Replacements in an antibody Fv directed at a CsbD-like protein

A surface crowded with both positive and negative charge is a difficult site to bind, because each charged group taken out of water needs a suitable partner. The site considered here, on a CsbD-like domain-containing protein from Chloroflexota, is such a surface. A helix presents arginines and acidic residues around a valine and a methionine, and a basic tail follows it. The binder is an antibody Fv, numbered sequentially along each chain. All structures and binding effects described here are computed predictions, and none has been measured.

The target sequence is: MDPTKDILQGKWPELKGQVQQKWGKLTDEDIARLSGKAEEFANLLQQRYRYGRVEADMEIRNWLRHPGKERAKA

The starting design is: VH: QVQLQQSDAELVKPGASVKISCKASGYTFTYNWMHWAKQKPEQGLEWIGYIYVASGEIKYNEKFKGKATLTADKSSSTAYMQLNSLTSEDSAVYFCKRVYFEHWGQGTTLTVSS VL: DIQMTQSPASLSVSVGETVTITCRASENIDGILAWYQQKQGKSPQLLVYAASELEDGVPSRFSGSGSGTQYSLKINSLQSEDFGSYYCQHQDPYSQTFGGGTRLEIK

This is the structural model for those sequences.
């Protein structure tokens, strides 16, 4: 069971507006193309931040786990 | 590409202090955590603590409070760990690492010998 | 601090057997747990992240499971190359605690 994928998909409309606070390199166009699927988001982070696959997956999971504690990624 | 380059091995006497450095490159040092870990010969890994470089926020594993002191220098992109009051129990390889496994320093071997 | 209690500390088994290594966290870690294999004289190698996600290139005989405070690594049909040490780790930016390790020896 992967609750991260369920949380991201279920709350995407409200989370969508918070993404750029952490990941400022993501453009409005980047965000608009995301549907709340964890795989899409991880792929975009790999592309824009040159994250490895594990790093991208874990950044999303930790972001969802620590609301209000996230730090900007420039 | 991300690199974490640690300072050379140290041989020291009991009671001394050492300062291990970890120079970072290939990513935005300021907006990331730096973690430190210890591995005694033929033994397991222990988490020591972190510094979040931008704010200077530090957290220690309780086992290492008073033993380790973490600092960072934004201008040189270098994190430091000072170990105090050394005993033979402090002989180990020490690693700096980012949060996830892909990015570890090469390790710094510390030998405390009477 | 979150403590990770790993068991057993060591295990001696034959090729072909199935082994299970367990890791207990002192509080809920929401599946933010990794498993490593470390061969003598080598760097640790990631087997599983996020409790159950198998790293690319890791044989399917390895599997991770668990939630909350209880996690397991299972090795089915043990091969001779599987000997070494195994560690769990809570892999959170605020807490990176390791389990004590399990030495797996092949008879």
């Amino acid at each position: 069971m992967d609750p991260t994928k369920d949380i991201l998909q279920g709350k995407w409309p409200e989370l969508k507006g918070q993404v750029q606070q952490k990941w400022g390199k993501l453009t409005d166009e980047d965000i608009a193309r995301l549907s709340g699927k964890a795989e899409e988001f991880a792929n975009l982070l790999q592309q824009r931040y040159r994250y490895g696959r594990v790093e991208a997956d874990m950044e999303i999971r930790n972001w969802l786990r620590h609301p209000g504690k996230e730090r900007a990624k420039a | 590409q991300v690199q974490l380059q640690q300072s050379d091995a140290e041989l020291v006497k009991p009671g001394a202090s050492v300062k291990i450095s970890c120079k970072a490159s290939g990513y935005t040092f300021t907006y990331n955590w730096m973690h430190w870990a210890k591995q005694k010969p033929e033994q397991g890994l222990e988490w020591i603590g972190y510094i979040y470089v931008a704010s200077g926020e530090i957290k220690y594993n309780e086992k290492f409070k008073g033993k380790a002191t973490l600092t960072a220098d934004k201008s040189s992109s270098t994190a430091y760990m000072q170990l105090n009051s050394l005993t033979s129990e402090d002989s180990a390889v020490y690693f700096c690492k980012r949060v996830y496994f892909e990015h570890w320093g090469q390790g710094t071997t510390l030998t405390v010998s009477s | 601090d979150i403590q990770m209690t790993q068991s057993p500390a060591s295990l001696s088994v034959s090729v072909g057997e199935t082994v299970t290594i367990t890791c207990r966290a002192s509080e809920n870690i929401d599946g933010i747990l990794a498993w490593y294999q470390q061969k003598q004289g080598k760097s640790p190698q990631l087997l599983v992240y996020a409790a159950s996600e198998l790293e690319d290139g890791v044989p399917s005989r390895f599997s991770g499971s668990g939630s909350g405070t209880q996690y397991s690594l299972k090795i089915n049909s043990l091969q001779s190359e599987d000997f070494g040490s195994y560690y769990c780790q809570h892999q959170d930016p605020y807490s990176q605690t390791f389990g004590g390790g399990t030495r797996l020896e092949i008879k």

In the starting model, heavy-chain Y100 and light-chain I32 and Y49 surround target M58. Salt bridges join heavy-chain R98 to target E55, and light-chain D30 and D92 to target R65, while heavy-chain W33, Y52 and E57 meet target R71 in the tail. Each variant is compared with the parent sequence, meaning the best design up to that point.

The heavy-chain Y31D variant likely engages the target far more strongly. The tyrosine, in CDR-H1, rests against target A74 at the end of the chain. With aspartate there, the position makes a backbone hydrogen bond to target K73 and bonds to the backbone of A74. A polar residue plausibly suits this exposed tail, although shedding the ring may matter as much as the new bonds. This variant becomes the parent sequence.

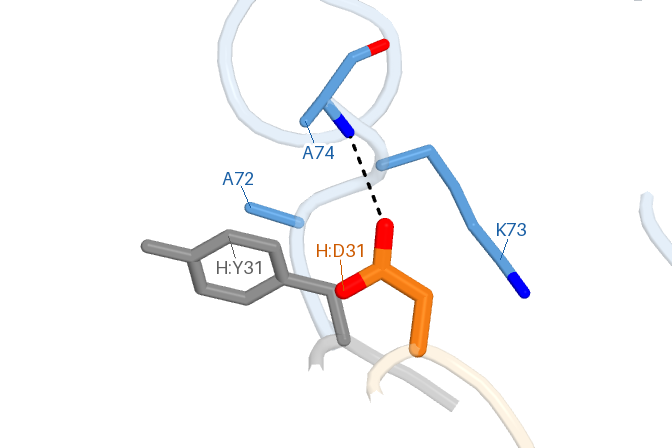
Heavy-chain Y31D beside target K73 and A74, with the old side chain in gray, the new one in orange and target residues in blue. Here and below, any dashes link polar atoms that lie close in one sampled model; only those that persist from model to model count as bonds in the text.

For light-chain A50G, predicted affinity declines from that of the parent sequence. The alanine methyl in CDR-L2 lies against target R61, whereas glycine offers only a backbone hydrogen bond to it. That bond apparently does not repay the lost packing and the added flexibility, and alanine stays.

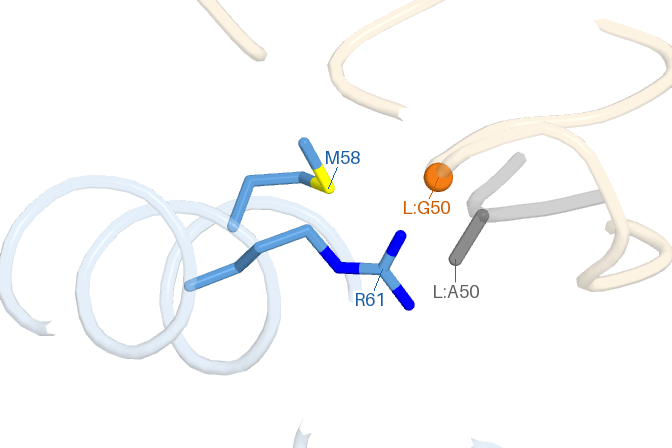
Light-chain A50G with target M58 and R61.

Heavy-chain Y100H/E102M, a pair in CDR-H3, weakens the modelled affinity. Histidine keeps the tyrosine's contacts with target E55 and E59, including the hydrogen bond to E59, but no longer reaches M58. Methionine touches target V54 as the glutamate does. Uncovering M58 is the likelier cause, though the two replacements are not separated, and neither is kept.

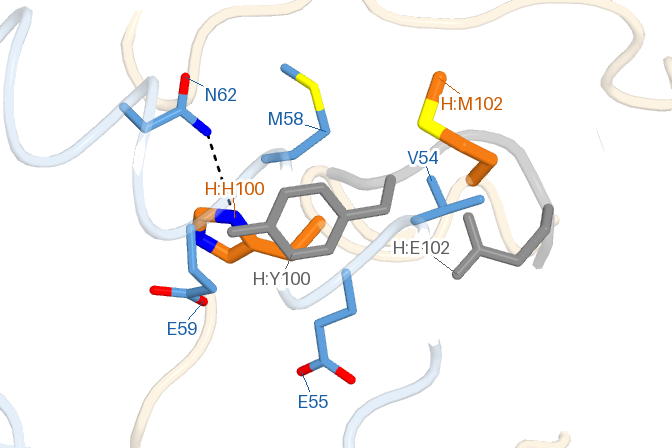
Heavy-chain Y100H/E102M with target V54, E55, M58 and E59.

With heavy-chain E57R/light-chain E53P, computed binding comes out weaker than for the parent sequence. The heavy-chain glutamate in CDR-H2 forms a salt bridge with target R71; arginine gives this up and lies against A74, and nearby contacts with the tail rearrange. Light-chain position 53 only grazes target R61 in either form. Reversing the charge opposite R71 probably hurts, but proline may also strain CDR-L2. The pair is discarded.

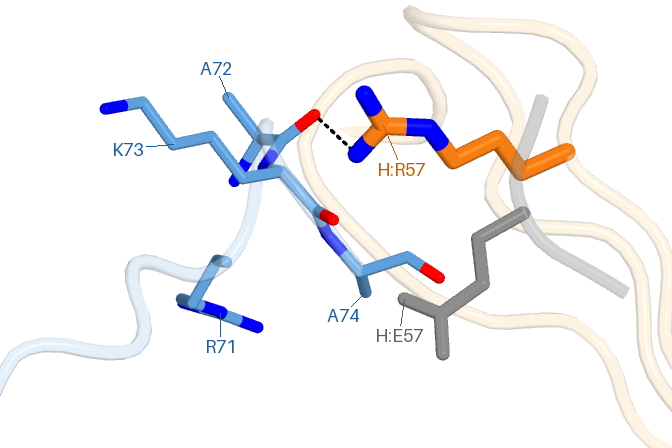
Heavy-chain E57R with target R71, K73 and A74.

In this model, heavy-chain Y52A/light-chain Y94K appears to leave the binder far worse at binding the target. The two tyrosines lie against target R71 and H66, respectively. Both rings are removed together, and no reliable complex emerges, so there are no new contacts from which to apportion the loss. The parent sequence is unchanged.

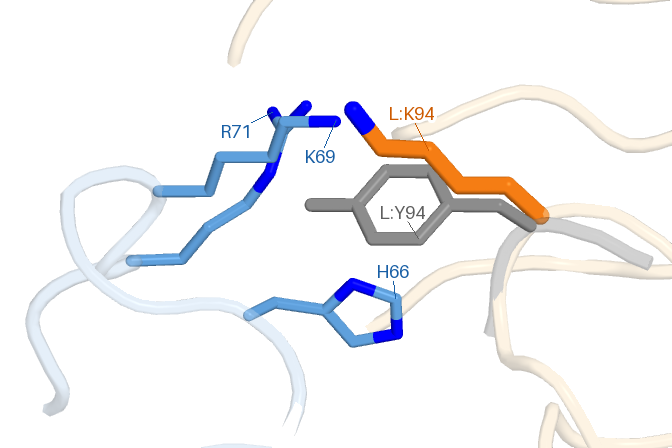
Light-chain Y94K, overlaid on the parent pose, with target H66, K69 and R71.

As a result of heavy-chain Y52T/Y100R, predicted affinity decreases sharply. The binding geometry is again uncertain. Threonine is probably too short to replace the ring against target R71. Arginine might seem a match for target E55 and E59, but it removes the aromatic face that also covers M58. Either replacement could be responsible, and both are dropped.

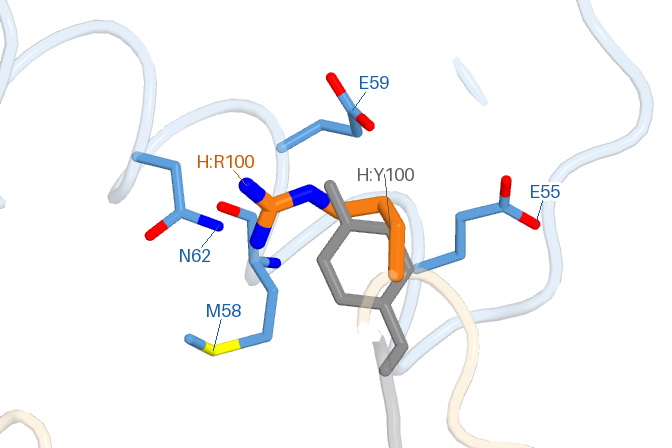
Heavy-chain Y100R, overlaid on the parent pose, with target E55, M58 and E59.

The heavy-chain N32D/light-chain Y49E variant likely engages the target far more weakly. The asparagine is peripheral, but the framework tyrosine spans target R53, V54, D57 and M58 and hydrogen-bonds to R53 and D57. The variant cannot be placed with confidence. A glutamate here would set negative charge beside D57 and the nonpolar patch, a plausible though unproven cause. Neither replacement is retained.

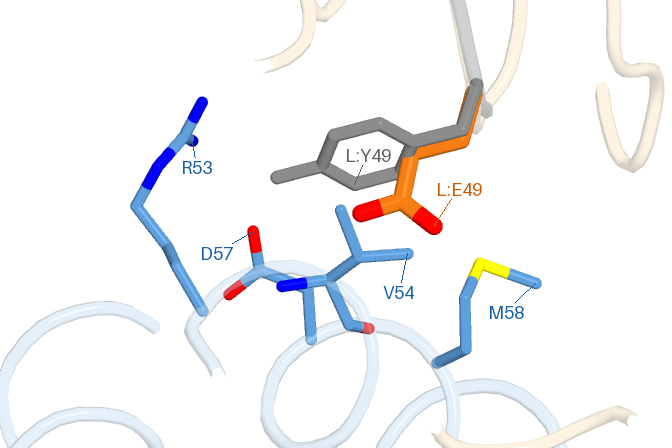
Light-chain Y49E, overlaid on the parent pose, with target R53, V54, D57 and M58.

For heavy-chain Y52P/light-chain Y94F, predicted affinity falls far below that of the parent sequence, and no dependable pose is found. Phenylalanine preserves the ring that meets target H66, whereas proline removes the one against R71 and constrains the CDR-H2 backbone. Proline is therefore the more natural suspect, although it is not tested alone. The pair is set aside.

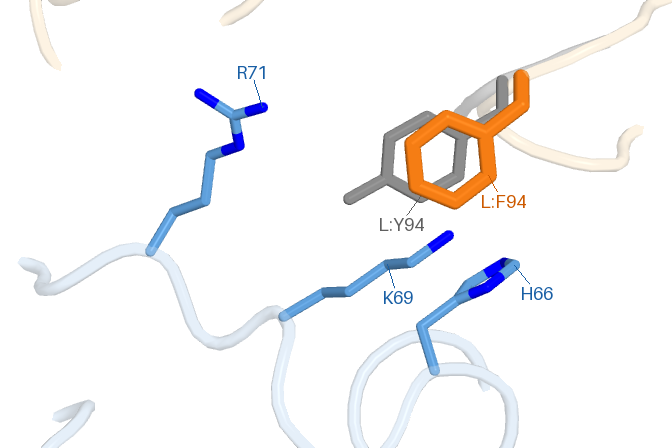
Light-chain Y94F, overlaid on the parent pose, with target H66, K69 and R71.

Light-chain I32F/E55L improves the modelled affinity. In CDR-L1, phenylalanine keeps the isoleucine's contacts with target M58, R61 and R65 and adds N62, while light-chain H90 gains a hydrogen bond to R65. Position 55, in CDR-L2, only brushes target V54 before and after. Broader nonpolar coverage of the helix may explain the gain, though the leucine's share is unknown. Both replacements enter the parent sequence.

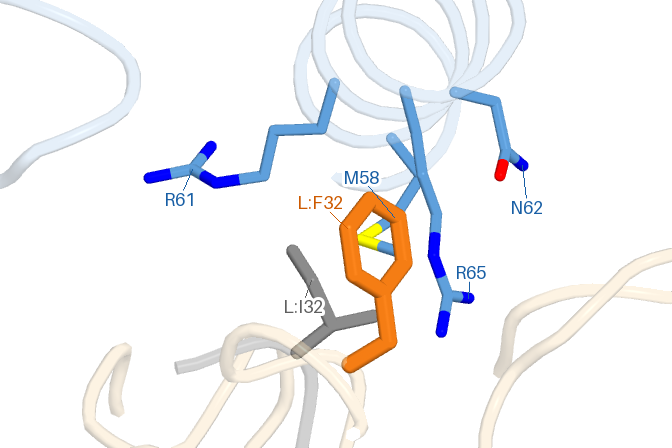
Light-chain I32F with target M58, R61, N62 and R65.

With light-chain Y49I/Y94G, computed binding comes out far weaker than for the parent sequence. Isoleucine removes the ring lying across target V54, D57 and M58, and glycine removes a side chain that now touches K69. No credible pose remains. A branched side chain may fit the first site poorly, but glycine could also loosen CDR-L3. Both tyrosines stay.

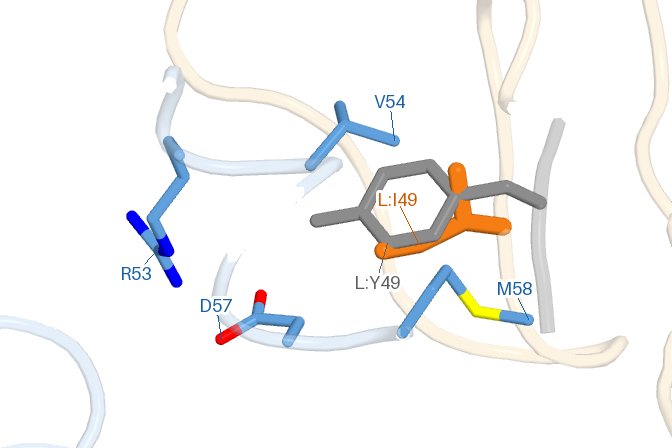
Light-chain Y49I, overlaid on the parent pose, with target V54, D57 and M58.

In this model, heavy-chain Y100W/light-chain Q91G appears to leave the binder better at binding the target. Tryptophan covers target E55, M58 and E59, keeps the hydrogen bond to E59 and extends to N62. Glycine gives up the glutamine's contact with M58, but heavy-chain F101 now meets that methionine and light-chain L46 meets target V54. Light-chain hydrogen bonds to target R65 and H66 are lost. Closer nonpolar packing seems to outweigh them, perhaps because glycine makes room for the larger ring. The pair is carried forward together.

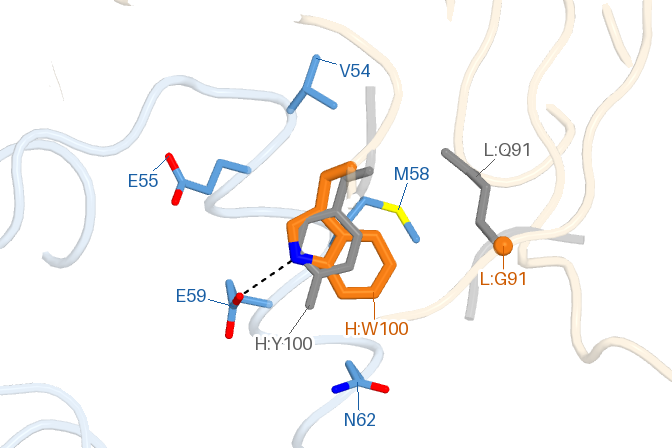
Heavy-chain Y100W/light-chain Q91G with target V54, E55, M58, E59 and N62.

After light-chain E53S, predicted affinity holds. The glutamate now forms a salt bridge with target R61 but also lies near the like-charged D2, and serine makes no lasting contact. Attraction and repulsion may cancel, or this exposed position may simply contribute little. The parent sequence keeps its glutamate.

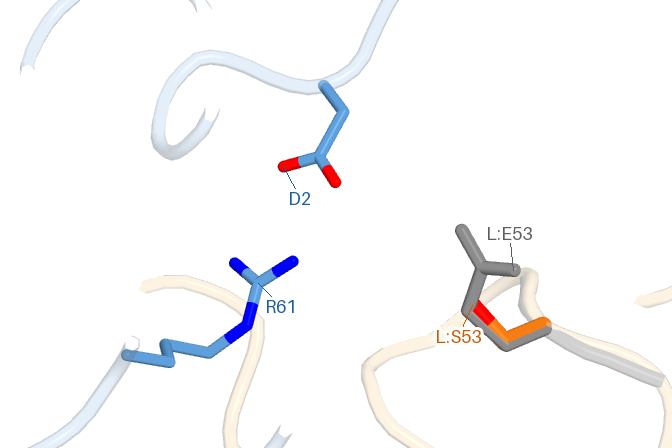
Light-chain E53S with target D2 and R61.

The heavy-chain D31T/F101Y variant's engagement with the target likely remains steady. Threonine loses the aspartate's hold on target K73 and A74, while tyrosine meets M58 as phenylalanine does. Unless the two effects offset each other, those bonds to the tail are dispensable in this background. The variant is not adopted.

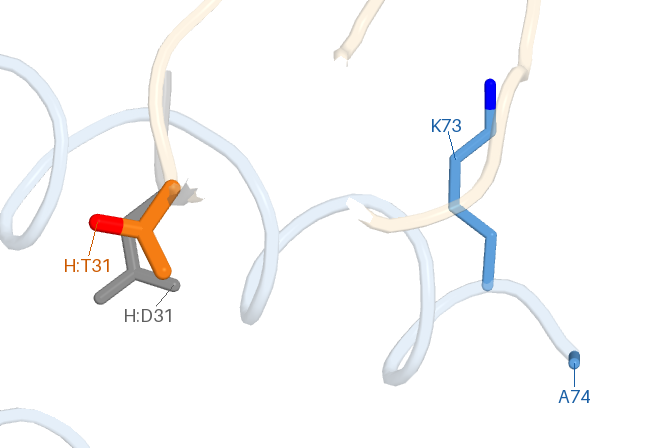
Heavy-chain D31T with target K73 and A74.

For heavy-chain Y52M/light-chain Y94L, predicted affinity shows no real departure from the parent sequence. Methionine only skims target R71, and leucine loses what has become a marginal contact with the same residue. The contacts do not explain why these positions now tolerate change. Methionine may fill space that alanine, threonine and proline cannot, or the remodelled helix interface may depend less on the tail. The parent sequence stands.

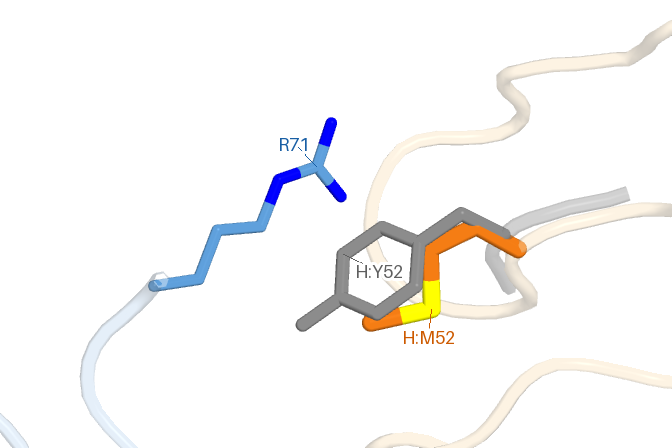
Heavy-chain Y52M with target R71.

Heavy-chain D31R/E102R leaves the modelled affinity essentially as it is. Arginine at position 31 keeps the backbone hydrogen bond to target K73 and rests on A74, while arginine at 102 draws back from target V54. Tolerance of both reversals suggests that neither negative charge is essential. The replacements are not carried forward.

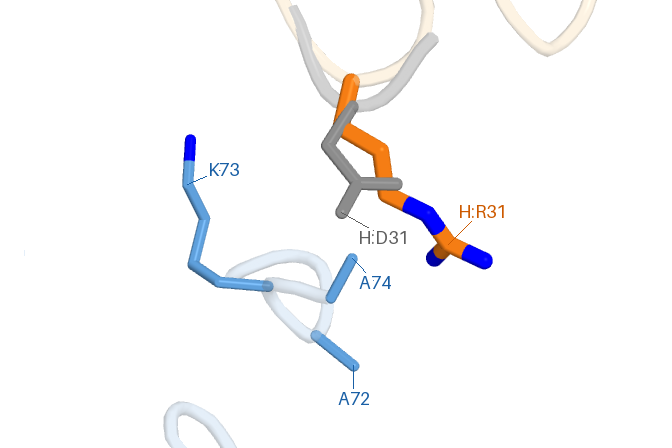
Heavy-chain D31R with target K73 and A74.

With light-chain E53Y/Y94K, computed binding comes out about equal to that of the parent sequence, which is retained. Tyrosine trades the salt bridge with target R61 for a hydrogen bond to D2 and packing against D2 and D57, and heavy-chain D31 gains a salt bridge with target K73. Lysine makes no stable contact. Its tolerance here points toward heavy-chain Y52A as the cause of the earlier loss, though the background differs.

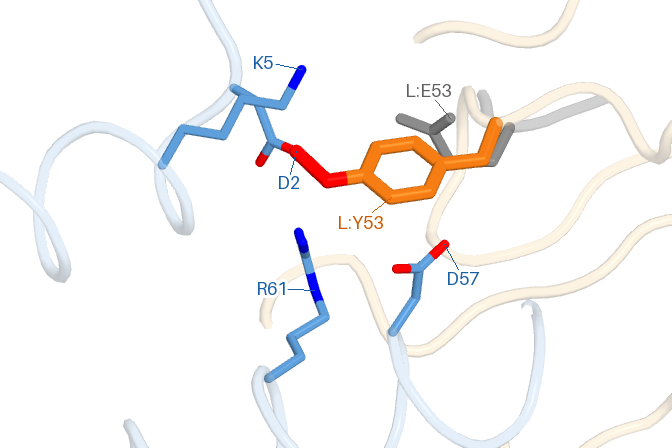
Light-chain E53Y with target D2, D57 and R61.

In this model, light-chain F32M/Y94F appears to leave the binder no better or worse at binding the target. Methionine reaches the same target residues as phenylalanine, namely M58, R61, N62 and R65, which suggests that reach matters more than aromaticity here. Position 94 stays largely clear of the target. Light-chain D92 loses its salt bridge with target R65 as light-chain D30 comes against that arginine. The pair is not kept.

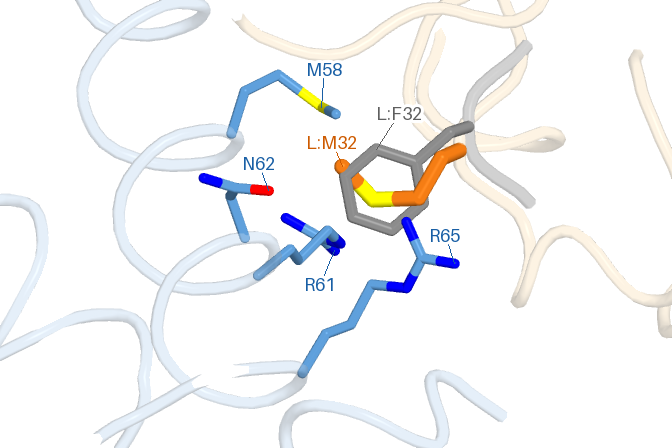
Light-chain F32M with target M58, R61, N62 and R65.

Following light-chain Y49F/L55E, predicted affinity holds. Phenylalanine loses the hydrogen bond to target D57 but still covers V54, D57 and M58 and also reaches R53. The restored glutamate remains peripheral, while light-chain L54 and D56 gain polar contacts with target R53. The ring at position 49 thus seems more important than its hydroxyl, although the new contacts may compensate. The parent sequence is again unchanged.

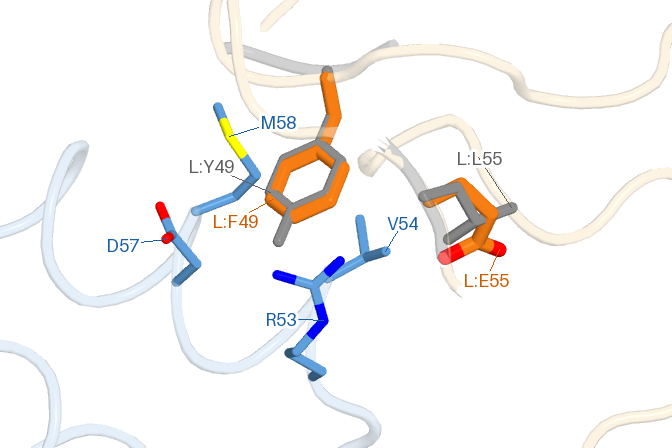
Light-chain Y49F/L55E with target R53, V54, D57 and M58.

The best design overall carries heavy-chain Y31D/Y100W and light-chain I32F/E55L/Q91G. It is predicted to bind far better than the starting design, through a confidently modelled interface.

Its sequence is: VH: QVQLQQSDAELVKPGASVKISCKASGYTFTDNWMHWAKQKPEQGLEWIGYIYVASGEIKYNEKFKGKATLTADKSSSTAYMQLNSLTSEDSAVYFCKRVWFEHWGQGTTLTVSS VL: DIQMTQSPASLSVSVGETVTITCRASENIDGFLAWYQQKQGKSPQLLVYAASELLDGVPSRFSGSGSGTQYSLKINSLQSEDFGSYYCQHGDPYSQTFGGGTRLEIK

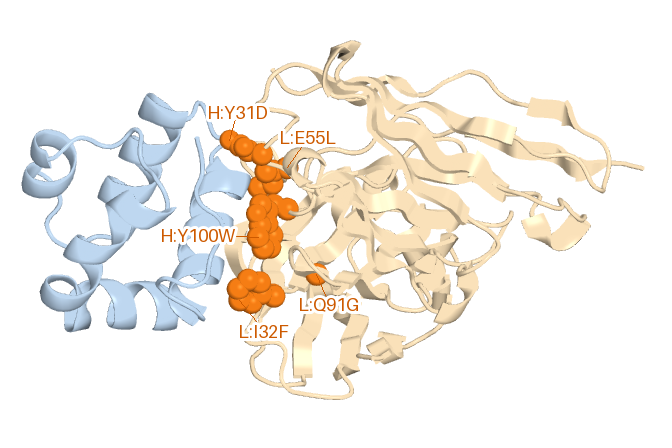
The final complex, with the target in pale blue, the binder in pale orange and side chains that differ from the start as orange spheres.

The predictions favor a binder that encloses target V54 and M58 with large nonpolar side chains. This means a broad aromatic residue at heavy-chain 100 that can also hydrogen-bond to target E59, with tryptophan favored alongside light-chain G91. It also means tyrosine or phenylalanine at light-chain 49, phenylalanine or methionine at light-chain 32, and the methyl of light-chain A50 against target R61. Around this core, the best model pairs heavy-chain R98 with target E55, heavy-chain E57 with target R71 and light-chain D92 with target R65. Heavy-chain 31 does better with aspartate than with tyrosine, but in the final background it accepts other polar residues, and light-chain 53 and 94 are similarly permissive.

The predictions disfavor glycine at light-chain 50. On the weaker evidence of paired replacements, they also disfavor loss of the ring at light-chain 49, histidine or arginine at heavy-chain 100, a short side chain or proline at heavy-chain 52, and a positive charge at heavy-chain 57. Despite its many charges, this site appears to reward coverage of its small nonpolar center more than additional polar contacts at its edge.